Side-chain recognition between a minibinder and TsaE

A loop phenylalanine, its aromatic ring available to a partner, is the most distinctive residue of this site on TsaE, a tRNA threonylcarbamoyladenosine biosynthesis protein from the Patescibacteria group. The site also offers isoleucines, a methionine and a leucine, along with several lysines and arginines. The binder is a 73-residue design with two helices joined by an acidic loop.

Target sequence: MEFITKSASETKSLGEKIAVDLAISHQPLVIALTGNLGSGKTTFVQGFAKGLGLKARIISPTFILMRKYGENFYHVDLYRLEGNIESEVRNLGIEDIWKDPKNIVVIEWAEKIKKMIPKSAQWIKFENLGKDERKITINH

Starting binder: QRARRAAFLALRRLLFRLFLEFEDYLQEFFQREFGDDDGDDDDDEFIDEFFYILDYGFSEFLRAFDEFFDRAQ

Predicted starting complex, target first:
């Protein structure tokens, strides 16, 4: 399923809509985001968090790789991770987090740990089409 | 020695988990004390800098933690 957004506001609104739709499903949730810098991933995450009812400001966890918001929402950003990537990610304890059925985990640069990501994860690809346009592709 | 490594990894994960909980509390605290309903960002730069410094400090703590245990092997 593909979406073309024409502004940061539309990308944020899409994130909010997806979060509301997934909350209805009552499923444990790993959302794996791919796409280059400036492709709209973090903007999408801000909308997604709003759709979950979170009021806190979403700040990318680049240095520490992961932040928690509220009871069960985790935002992971693997952009800076190099070298022994799987070992570093296991040291975070993230596998225990996404195995808990109450938790919702959103992972930016998730392709870096594709082999570790649960097969049930929702993959979303972000492409910059120029100007303010983004192509957002949701895979199964 | 393998038991010691496993204990250090478990301690590292616990410290990180406690830090995530502490940050969540701080996020909620700042939202209550400085947030408003109209999306005003007057305090956003201050709060962003606070978390930048905190995150960097904790990441350096974890680096030192890891180096200590590498030397202990």
């Amino acid at each position: 399923m593909e979406f073309i957004t024409k502004s940061a506001s539309e990308t944020k609104s899409l994130g909010e809509k997806i979060a509301v739709d997934l909350a209805i499903s009552h499923q444990p949730l790993v959302i794996a985001l791919t796409g280059n810098l400036g492709s709209g991933k973090t903007t999408f995450v801000q909308g997604f968090a709003k759709g979950l009812g979170l009021k806190a400001r979403i700040i990318s966890p680049t240095f520490i790789l992961m932040r928690k918001y509220g009871e069960n929402f985790y935002h992971v950003d693997l952009y800076r991770l190099e070298g022994n990537i799987e070992s570093e990610v296991r040291n975070l304890g993230i596998e225990d987090i996404w195995k808990d059925p109450k938790n919702i985990v959103v992972i930016e640069w998730a392709e870096k740990i594709k082999k570790m990501i649960p097969k049930s994860a929702q993959w979303i690809k972000f492409e910059n089409l120029g100007k303010d346009e983004r192509k957002i592709t949701i895979n199964h | 020695q393998r038991a010691r490594r496993a204990a250090f990894l478990a301690l590292r994960r616990l410290l990180f988990r406690l830090f995530l909980e502490f940050e969540d509390y701080l996020q909620e605290f700042f939202q209550r004390e400085f947030g408003d309903d109209d999306g005003d960002d007057d305090d956003d730069e201050f709060i962003d800098e606070f978390f930048y410094i905190l995150d960097y400090g904790f990441s350096e703590f974890l680096r030192a933690f890891d180096e200590f245990f590498d030397r202990a092997q």

All structures here are predicted, and all changes in binding are computed from them rather than measured. Each trial modifies the reference, meaning the best design so far, and is compared with it.

Trial 1. With aspartate 24 to leucine in place, the binder is predicted to outbind the reference. Binder Asp24, in helix 1, lies against target Tyr69 and Gly70 and hydrogen-bonds to the Gly70 backbone. Leucine keeps both neighbours without that bond, while binder Gln27 gains a hydrogen bond to the backbone of target Lys68. A nonpolar side chain probably suits the tyrosine better than a carboxylate, which is costly to strip of water. The substitution is carried forward.

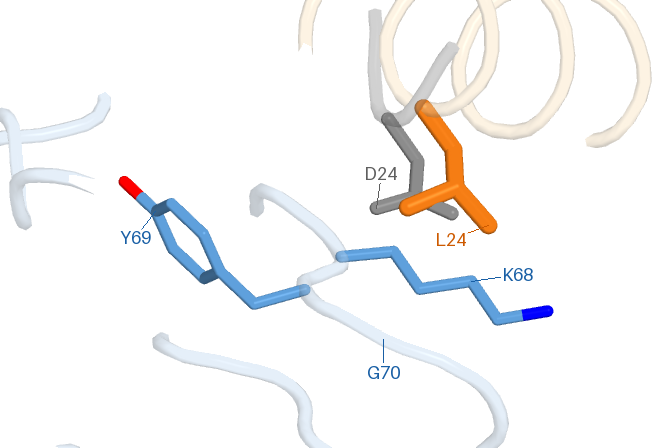
Aspartate 24 to leucine beside target Lys68, Tyr69 and Gly70, with the old side chain gray, the new one orange and the target's residues blue. Here and below, any dashes link polar atoms that lie close in one sampled model; a bond that most other predictions lack is treated as absent in the text.

Trial 2. With glutamate 23 to threonine and aspartate 36 to glycine applied, modelled binding is enhanced. In helix 1, binder Glu23 forms a salt bridge with target Arg67, which the shorter threonine only grazes. Loop position 36 has no lasting contact before or after. Elsewhere, binder Arg12 pairs with target Glu88, binder Arg13 meets target Leu92, and binder Phe16 exchanges target Ile64 for Ile94. This resettling may outweigh the lost bridge, though neither substitution can be credited alone. Both are kept.

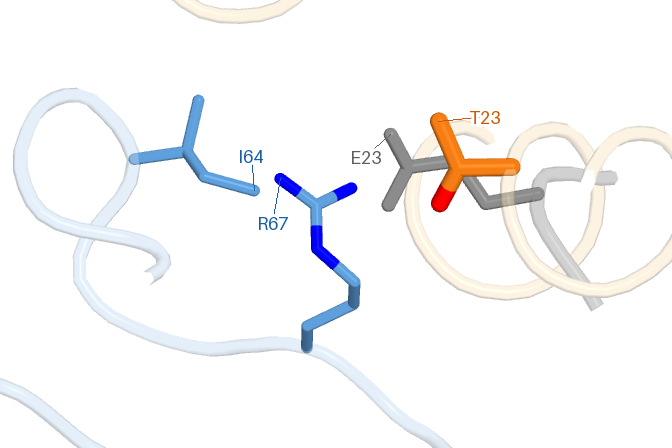
Glutamate 23 to threonine, with target Ile64 and Arg67.

Trial 3. Under aspartate 37 to glutamate and isoleucine 47 to glutamate, predicted binding is essentially unaffected. Binder Ile47, in helix 2, has no steady partner, whereas glutamate there pairs with target Arg57 and rests against Ile59. Loop position 37 stays disengaged. The new ion pair may only repay the cost of desolvating its charges. The reference is unchanged.

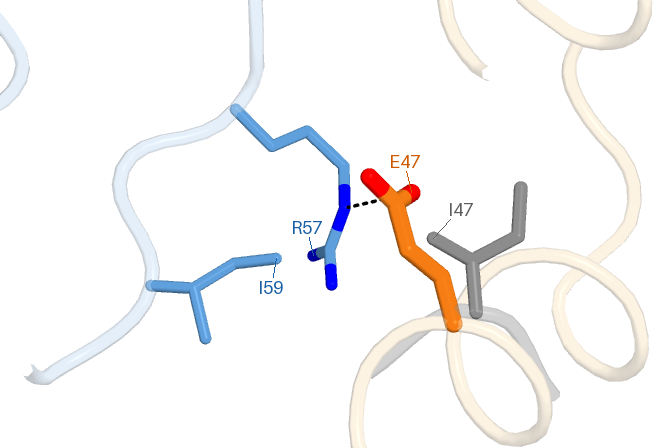
Isoleucine 47 to glutamate, with target Arg57 and Ile59.

Trial 4. Carrying glutamine 1 to glycine, aspartate 37 to glutamate and aspartate 44 to histidine, the binder is expected to attach more firmly. This time binder Glu37 reaches the target, making a salt bridge with Lys12, a main-chain hydrogen bond with Lys55 and contact with Arg57. In helix 2, His44 stays against target Arg57, replacing the aspartate's salt bridge with a hydrogen bond. Position 1 remains free of the target. Anchoring the loop plausibly helps, but Glu37 finds no partner in trial 3, so its role seems to depend on the accompanying substitutions. All three are carried forward.

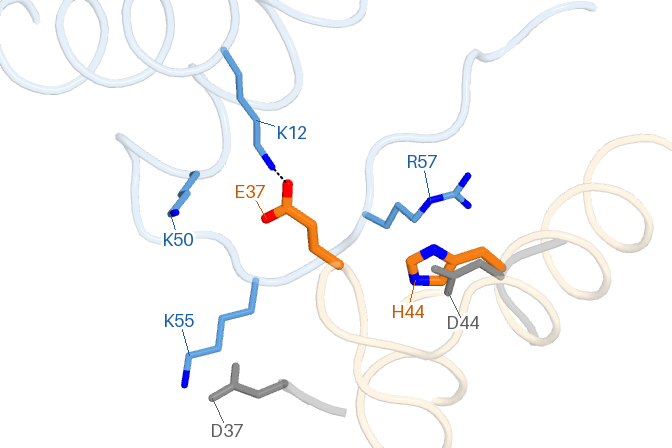
Aspartate 37 to glutamate and aspartate 44 to histidine, with target Lys12, Lys50, Lys55 and Arg57 and the old binder overlaid on the new pose.

Trial 5. With leucine 20 to phenylalanine, glutamate 21 to isoleucine and glutamine 31 to leucine, computed binding compares very unfavorably with the reference. Beforehand, these helix 1 residues each have a partner: Leu20 touches target Met66, Glu21 pairs with target Lys68, and Gln31 meets target Lys55 and hydrogen-bonds to the Ala56 backbone. The variant cannot be placed reliably on the target. Crowding at the methionine and the loss of polar bonds are both possible causes, and the substitutions are dropped.

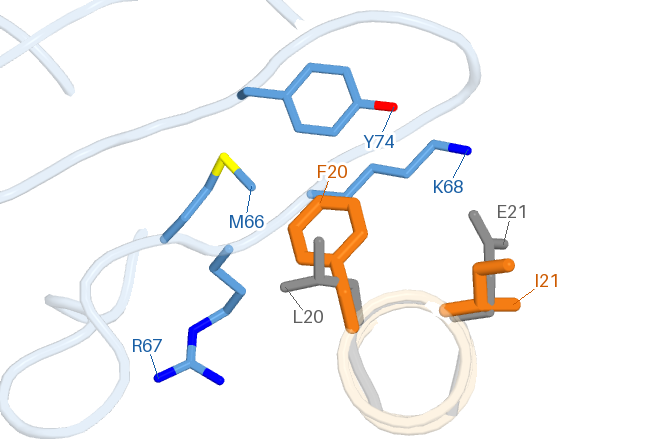
Leucine 20 to phenylalanine and glutamate 21 to isoleucine, overlaid on the earlier pose with target Met66, Arg67, Lys68 and Tyr74.

Trial 6. Under phenylalanine 51 to leucine, predicted affinity goes down. The ring of binder Phe51, in helix 2, sits against target Ile59, while leucine scarcely reaches Ile59 or Arg67. Other contacts appear, including binder Asp48 with target Ile59, but binder Arg13 and Gln31 lose hydrogen bonds to the target backbone. This lone substitution suggests that hydrophobicity is not enough here and that the ring's size or shape matters. Phe51 stays.

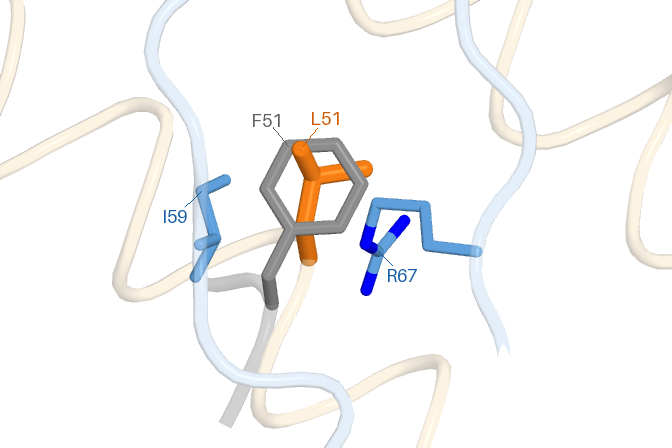
Phenylalanine 51 to leucine, with target Ile59 and Arg67.

Trial 7. With arginine 13 to glutamate, glutamine 31 to isoleucine and phenylalanine 51 to glutamine in place, the binder is predicted to fall far short of the reference. Binder Arg13, in helix 1, hydrogen-bonds to the backbone of target Arg90 and Asn91 and pairs with Asp96. Glutamate cannot donate those bonds and would likely repel the aspartate. The other substitutions remove the amide near target Ala56 and the ring on target Ile59. No dependable pose emerges to separate these effects, and none of the three is kept.

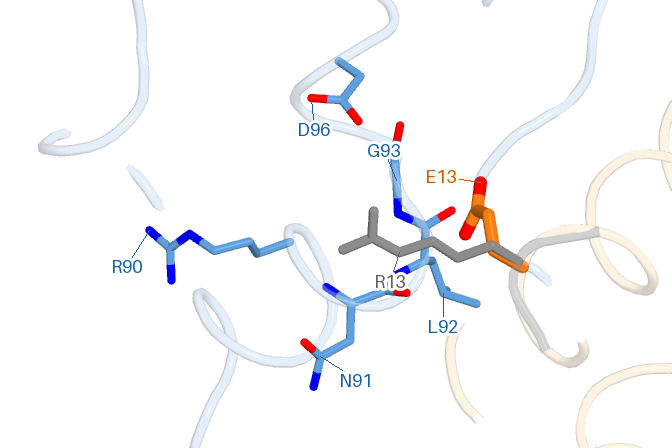
Arginine 13 to glutamate, overlaid on the earlier pose with target Arg90, Asn91, Leu92, Gly93 and Asp96.

Trial 8. With phenylalanine 16 to leucine and aspartate 48 to glutamate applied, modelled binding is greatly reduced. Binder Phe16, in helix 1, covers a hydrophobic patch of target Met66, Leu92 and Ile94, and binder Asp48, in helix 2, pairs with target Arg57. Leucine may underfill the patch, and the longer glutamate may misplace its charge, but the variant's position is too uncertain to tell. The reference stands.

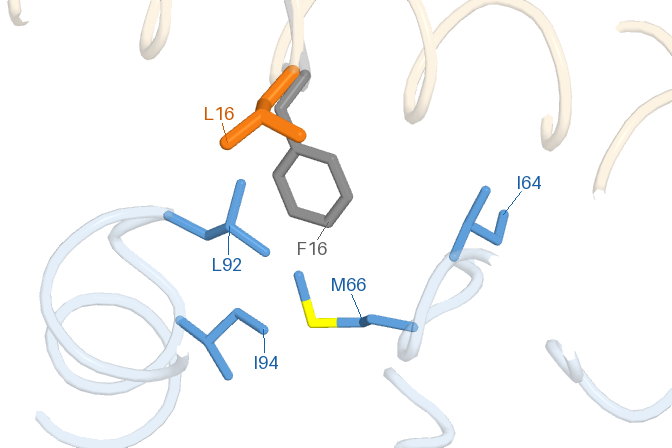
Phenylalanine 16 to leucine, overlaid on the earlier pose with target Ile64, Met66, Leu92 and Ile94.

Trial 9. Under aspartate 55 to tryptophan, predicted binding is far worse. Binder Asp55, in helix 2, tucks against target Phe63 and Ile64 and forms a salt bridge with Arg67. Tryptophan removes the charge and adds considerable bulk, either of which could explain why no convincing complex is found. It is discarded.

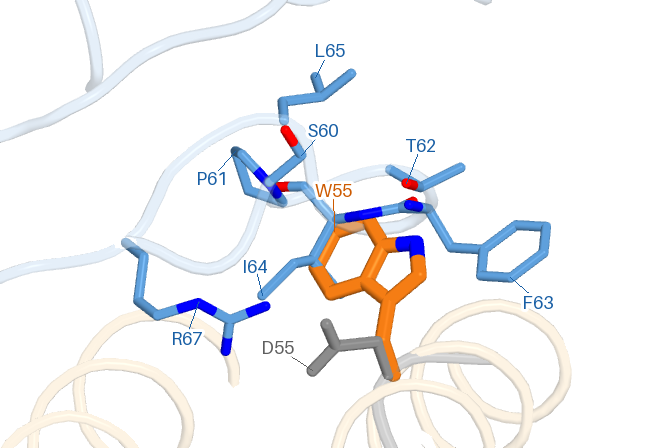
Aspartate 55 to tryptophan, overlaid on the earlier pose with target Ser60 through Leu65 and Arg67.

Trial 10. Carrying aspartate 55 to asparagine, the binder is expected to attach far less firmly. Asparagine nearly matches aspartate in size but cannot form a salt bridge with target Arg67, and again the binder has no well-defined placement. Bulk cannot account for both replacements, so the lost negative charge is the likeliest shared cause. Asp55 is retained.

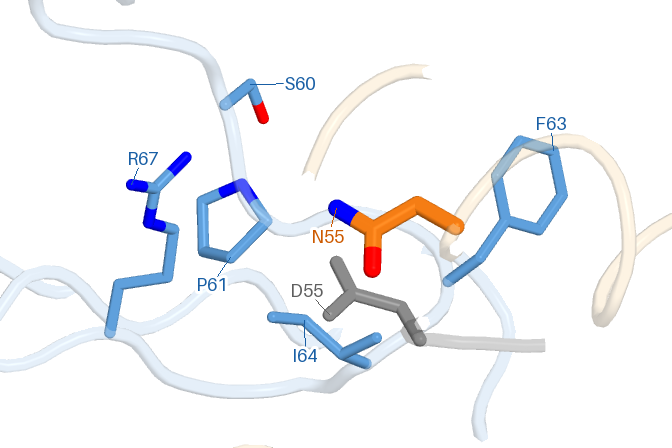
Aspartate 55 to asparagine, with target Ser60, Pro61, Phe63, Ile64 and Arg67.

Trial 11. With arginine 12 to asparagine and serine 59 to arginine, computed binding compares very poorly with the reference. Binder Arg12, in helix 1, by now only brushes target Glu88 and Leu92, while Ser59, in helix 2, lies against target Phe63. A long, charged arginine may not fit where serine meets the ring, although without a trustworthy pose a contribution from position 12 cannot be excluded. Both are set aside.

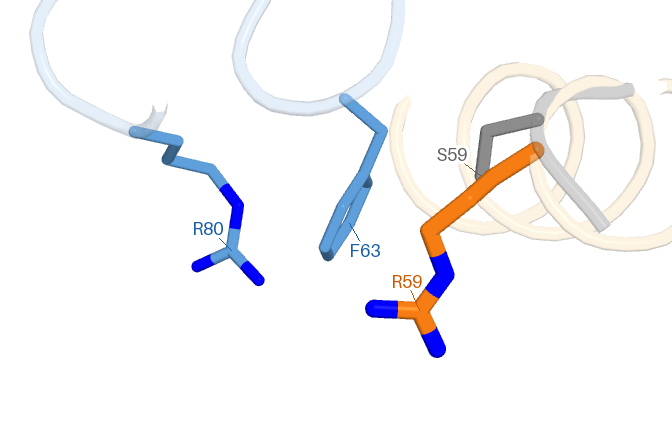
Serine 59 to arginine, overlaid on the earlier pose with target Phe63 and Arg80.

Trial 12. With arginine 12 to lysine and alanine 72 to serine in place, the binder appears in the model to outbind the reference. Where arginine makes glancing contact, binder Lys12 settles against target Leu92, perhaps through its flexible methylene chain. Position 72, at the end of helix 2, has no steady contact in either form. The contacts point toward the lysine, but it is not tested alone. Both substitutions are carried forward.

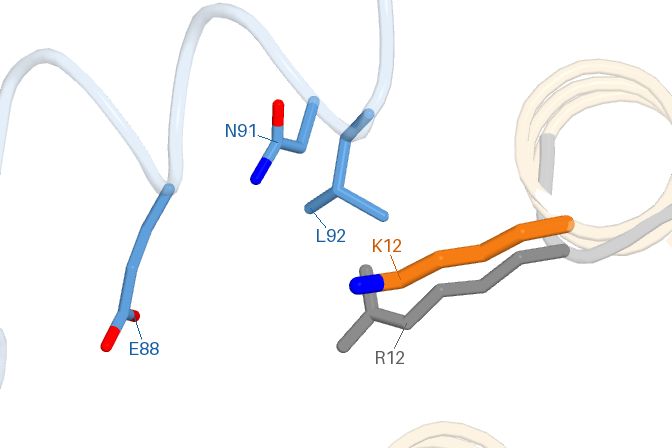
Arginine 12 to lysine, with target Glu88, Asn91 and Leu92.

Trial 13. With arginine 17 to leucine and aspartate 48 to asparagine applied, predicted binding is reduced. Binder Arg17, in helix 1, reaches target Ile97, a contact that the shorter leucine loses despite being nonpolar. Binder Asn48 holds target Arg57 by a hydrogen bond instead of a salt bridge. Either loss could matter, and new contacts, including binder Arg13 with target Asp96, apparently do not compensate. Neither substitution is kept.

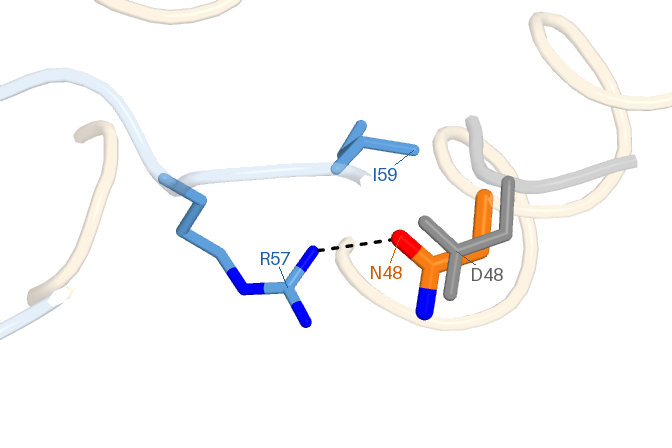
Aspartate 48 to asparagine, with target Arg57 and Ile59.

Trial 14. Under leucine 24 to proline and aspartate 48 to glutamine, modelled affinity goes down sharply. Binder Pro24 keeps target Lys68 but loses Tyr69, and binder Gln48 gives up the bridge to target Arg57, merely skimming Ile59. Along helix 1, Phe16, Gln27 and Gln31 also lose contacts. Proline lacks a backbone amide hydrogen and may distort that helix, compounding the missing charge. The variant is dropped.

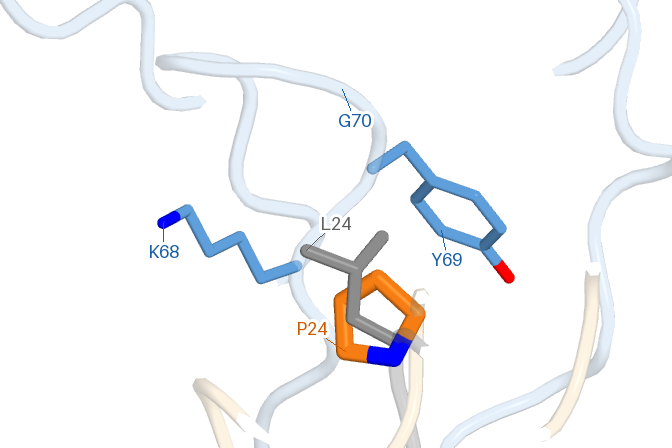
Leucine 24 to proline, with target Lys68, Tyr69 and Gly70.

Trial 15. Under lysine 12 to leucine, glutamate 21 to tryptophan and glutamine 27 to tryptophan, computed binding is much worse. In helix 1 of the reference, Lys12 touches target Leu92, Glu21 pairs with target Lys68, and Gln27 rests on target Tyr69. The variant yields no reliable pose. As in trial 5, the charge facing Lys68 is removed, though the large indole rings or the leucine could also be responsible. The reference is unchanged.

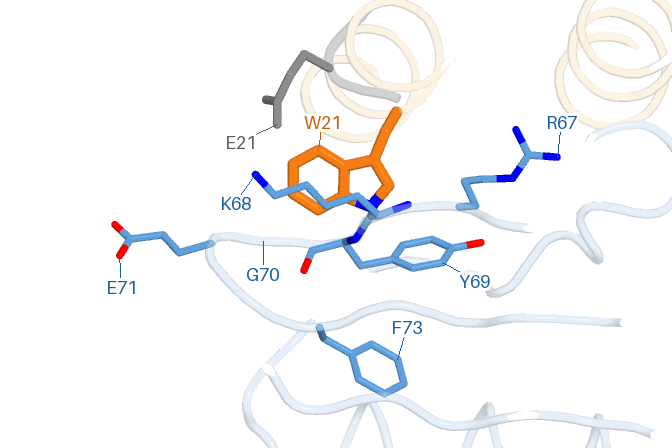
Glutamate 21 to tryptophan, overlaid on the earlier pose with target Arg67 through Glu71 and Phe73.

Trial 16. Carrying phenylalanine 16 to leucine and glutamate 28 to arginine, the binder is expected to hold the target much less firmly. Binder Leu16 retains target Leu92 but loses Met66 and Ile94. Further along helix 1, Glu28 hardly meets target Gly70, whereas Arg28 pairs with target Glu71. Binder Glu37 also slips from target Lys55 and Arg57. Together with trial 8, this suggests that the hydrophobic patch needs the full ring, although Leu16 is never tested alone. Both substitutions are discarded.

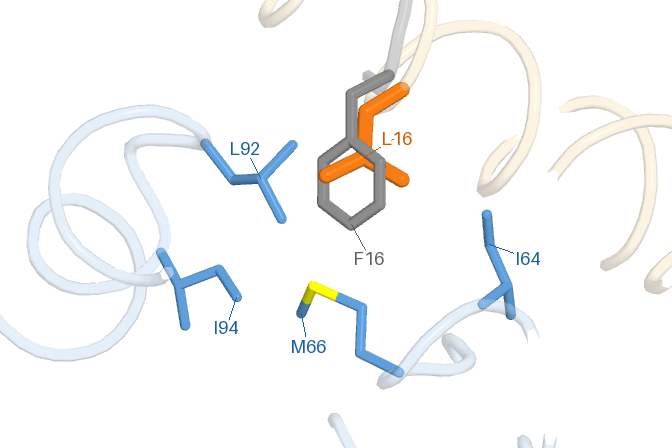
Phenylalanine 16 to leucine, with target Ile64, Met66, Leu92 and Ile94.

Trial 17. With tyrosine 52 to alanine and glutamate 60 to arginine, computed binding is comparable to the reference. In helix 2, Tyr52 leans on target Phe63, which alanine only just reaches, and position 60 has no steady partner either way. Binder Glu37 loses its main-chain bond to target Lys55. The contacts do not explain why these losses are tolerated. The reference stays as it is.

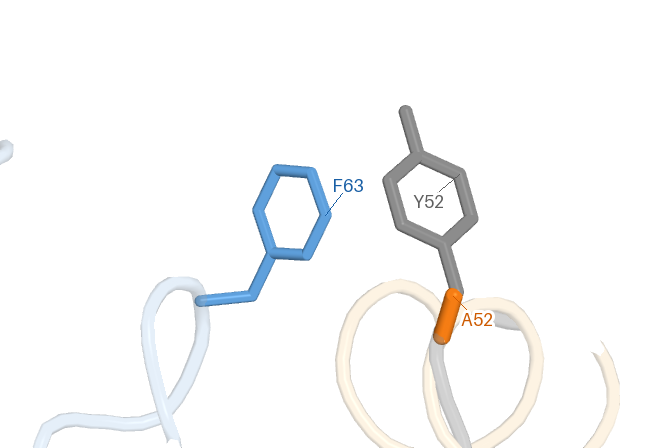
Tyrosine 52 to alanine, with target Phe63.

The best design is that of trial 12, which differs from the start by Gly1, Lys12, Thr23, Leu24, Gly36, Glu37, His44 and Ser72. It is predicted to bind far better than the starting binder, and its interface is modelled with confidence.

Final binder: GRARRAAFLALKRLLFRLFLEFTLYLQEFFQREFGGEDGDDDDHEFIDEFFYILDYGFSEFLRAFDEFFDRSQ

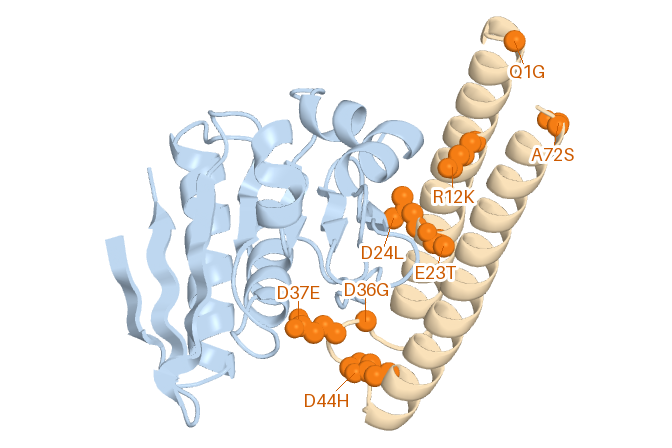
The whole final complex, with the target pale blue, the binder pale orange and the side chains that differ from the start as orange spheres.

For this target, the predictions favor hydrophobic packing supported by well-placed acids. The packing calls for aromatic rings at binder position 16, over target Met66, Leu92 and Ile94, and at position 51, against target Ile59, with leucine at position 24 beside target Tyr69. The clearest charge requirement is binder Asp55 opposite target Arg67. Combined substitutions give less direct support for binder Asp48, Glu21 and Glu37, facing target Arg57, Lys68 and Lys12 respectively, and for the long basic side chains of binder Lys12, Arg13 and Arg17 along the target stretch from Arg90 to Ile97.

The predictions disfavor neutralizing Asp55, even with an amide of similar size, and shrinking Phe51 or, probably, Phe16. More tentatively, they argue against proline at binder position 24, an acid at 13, nonpolar replacements for Glu21 or Gln31, and a large charged residue at 59, where a small serine fits against target Phe63.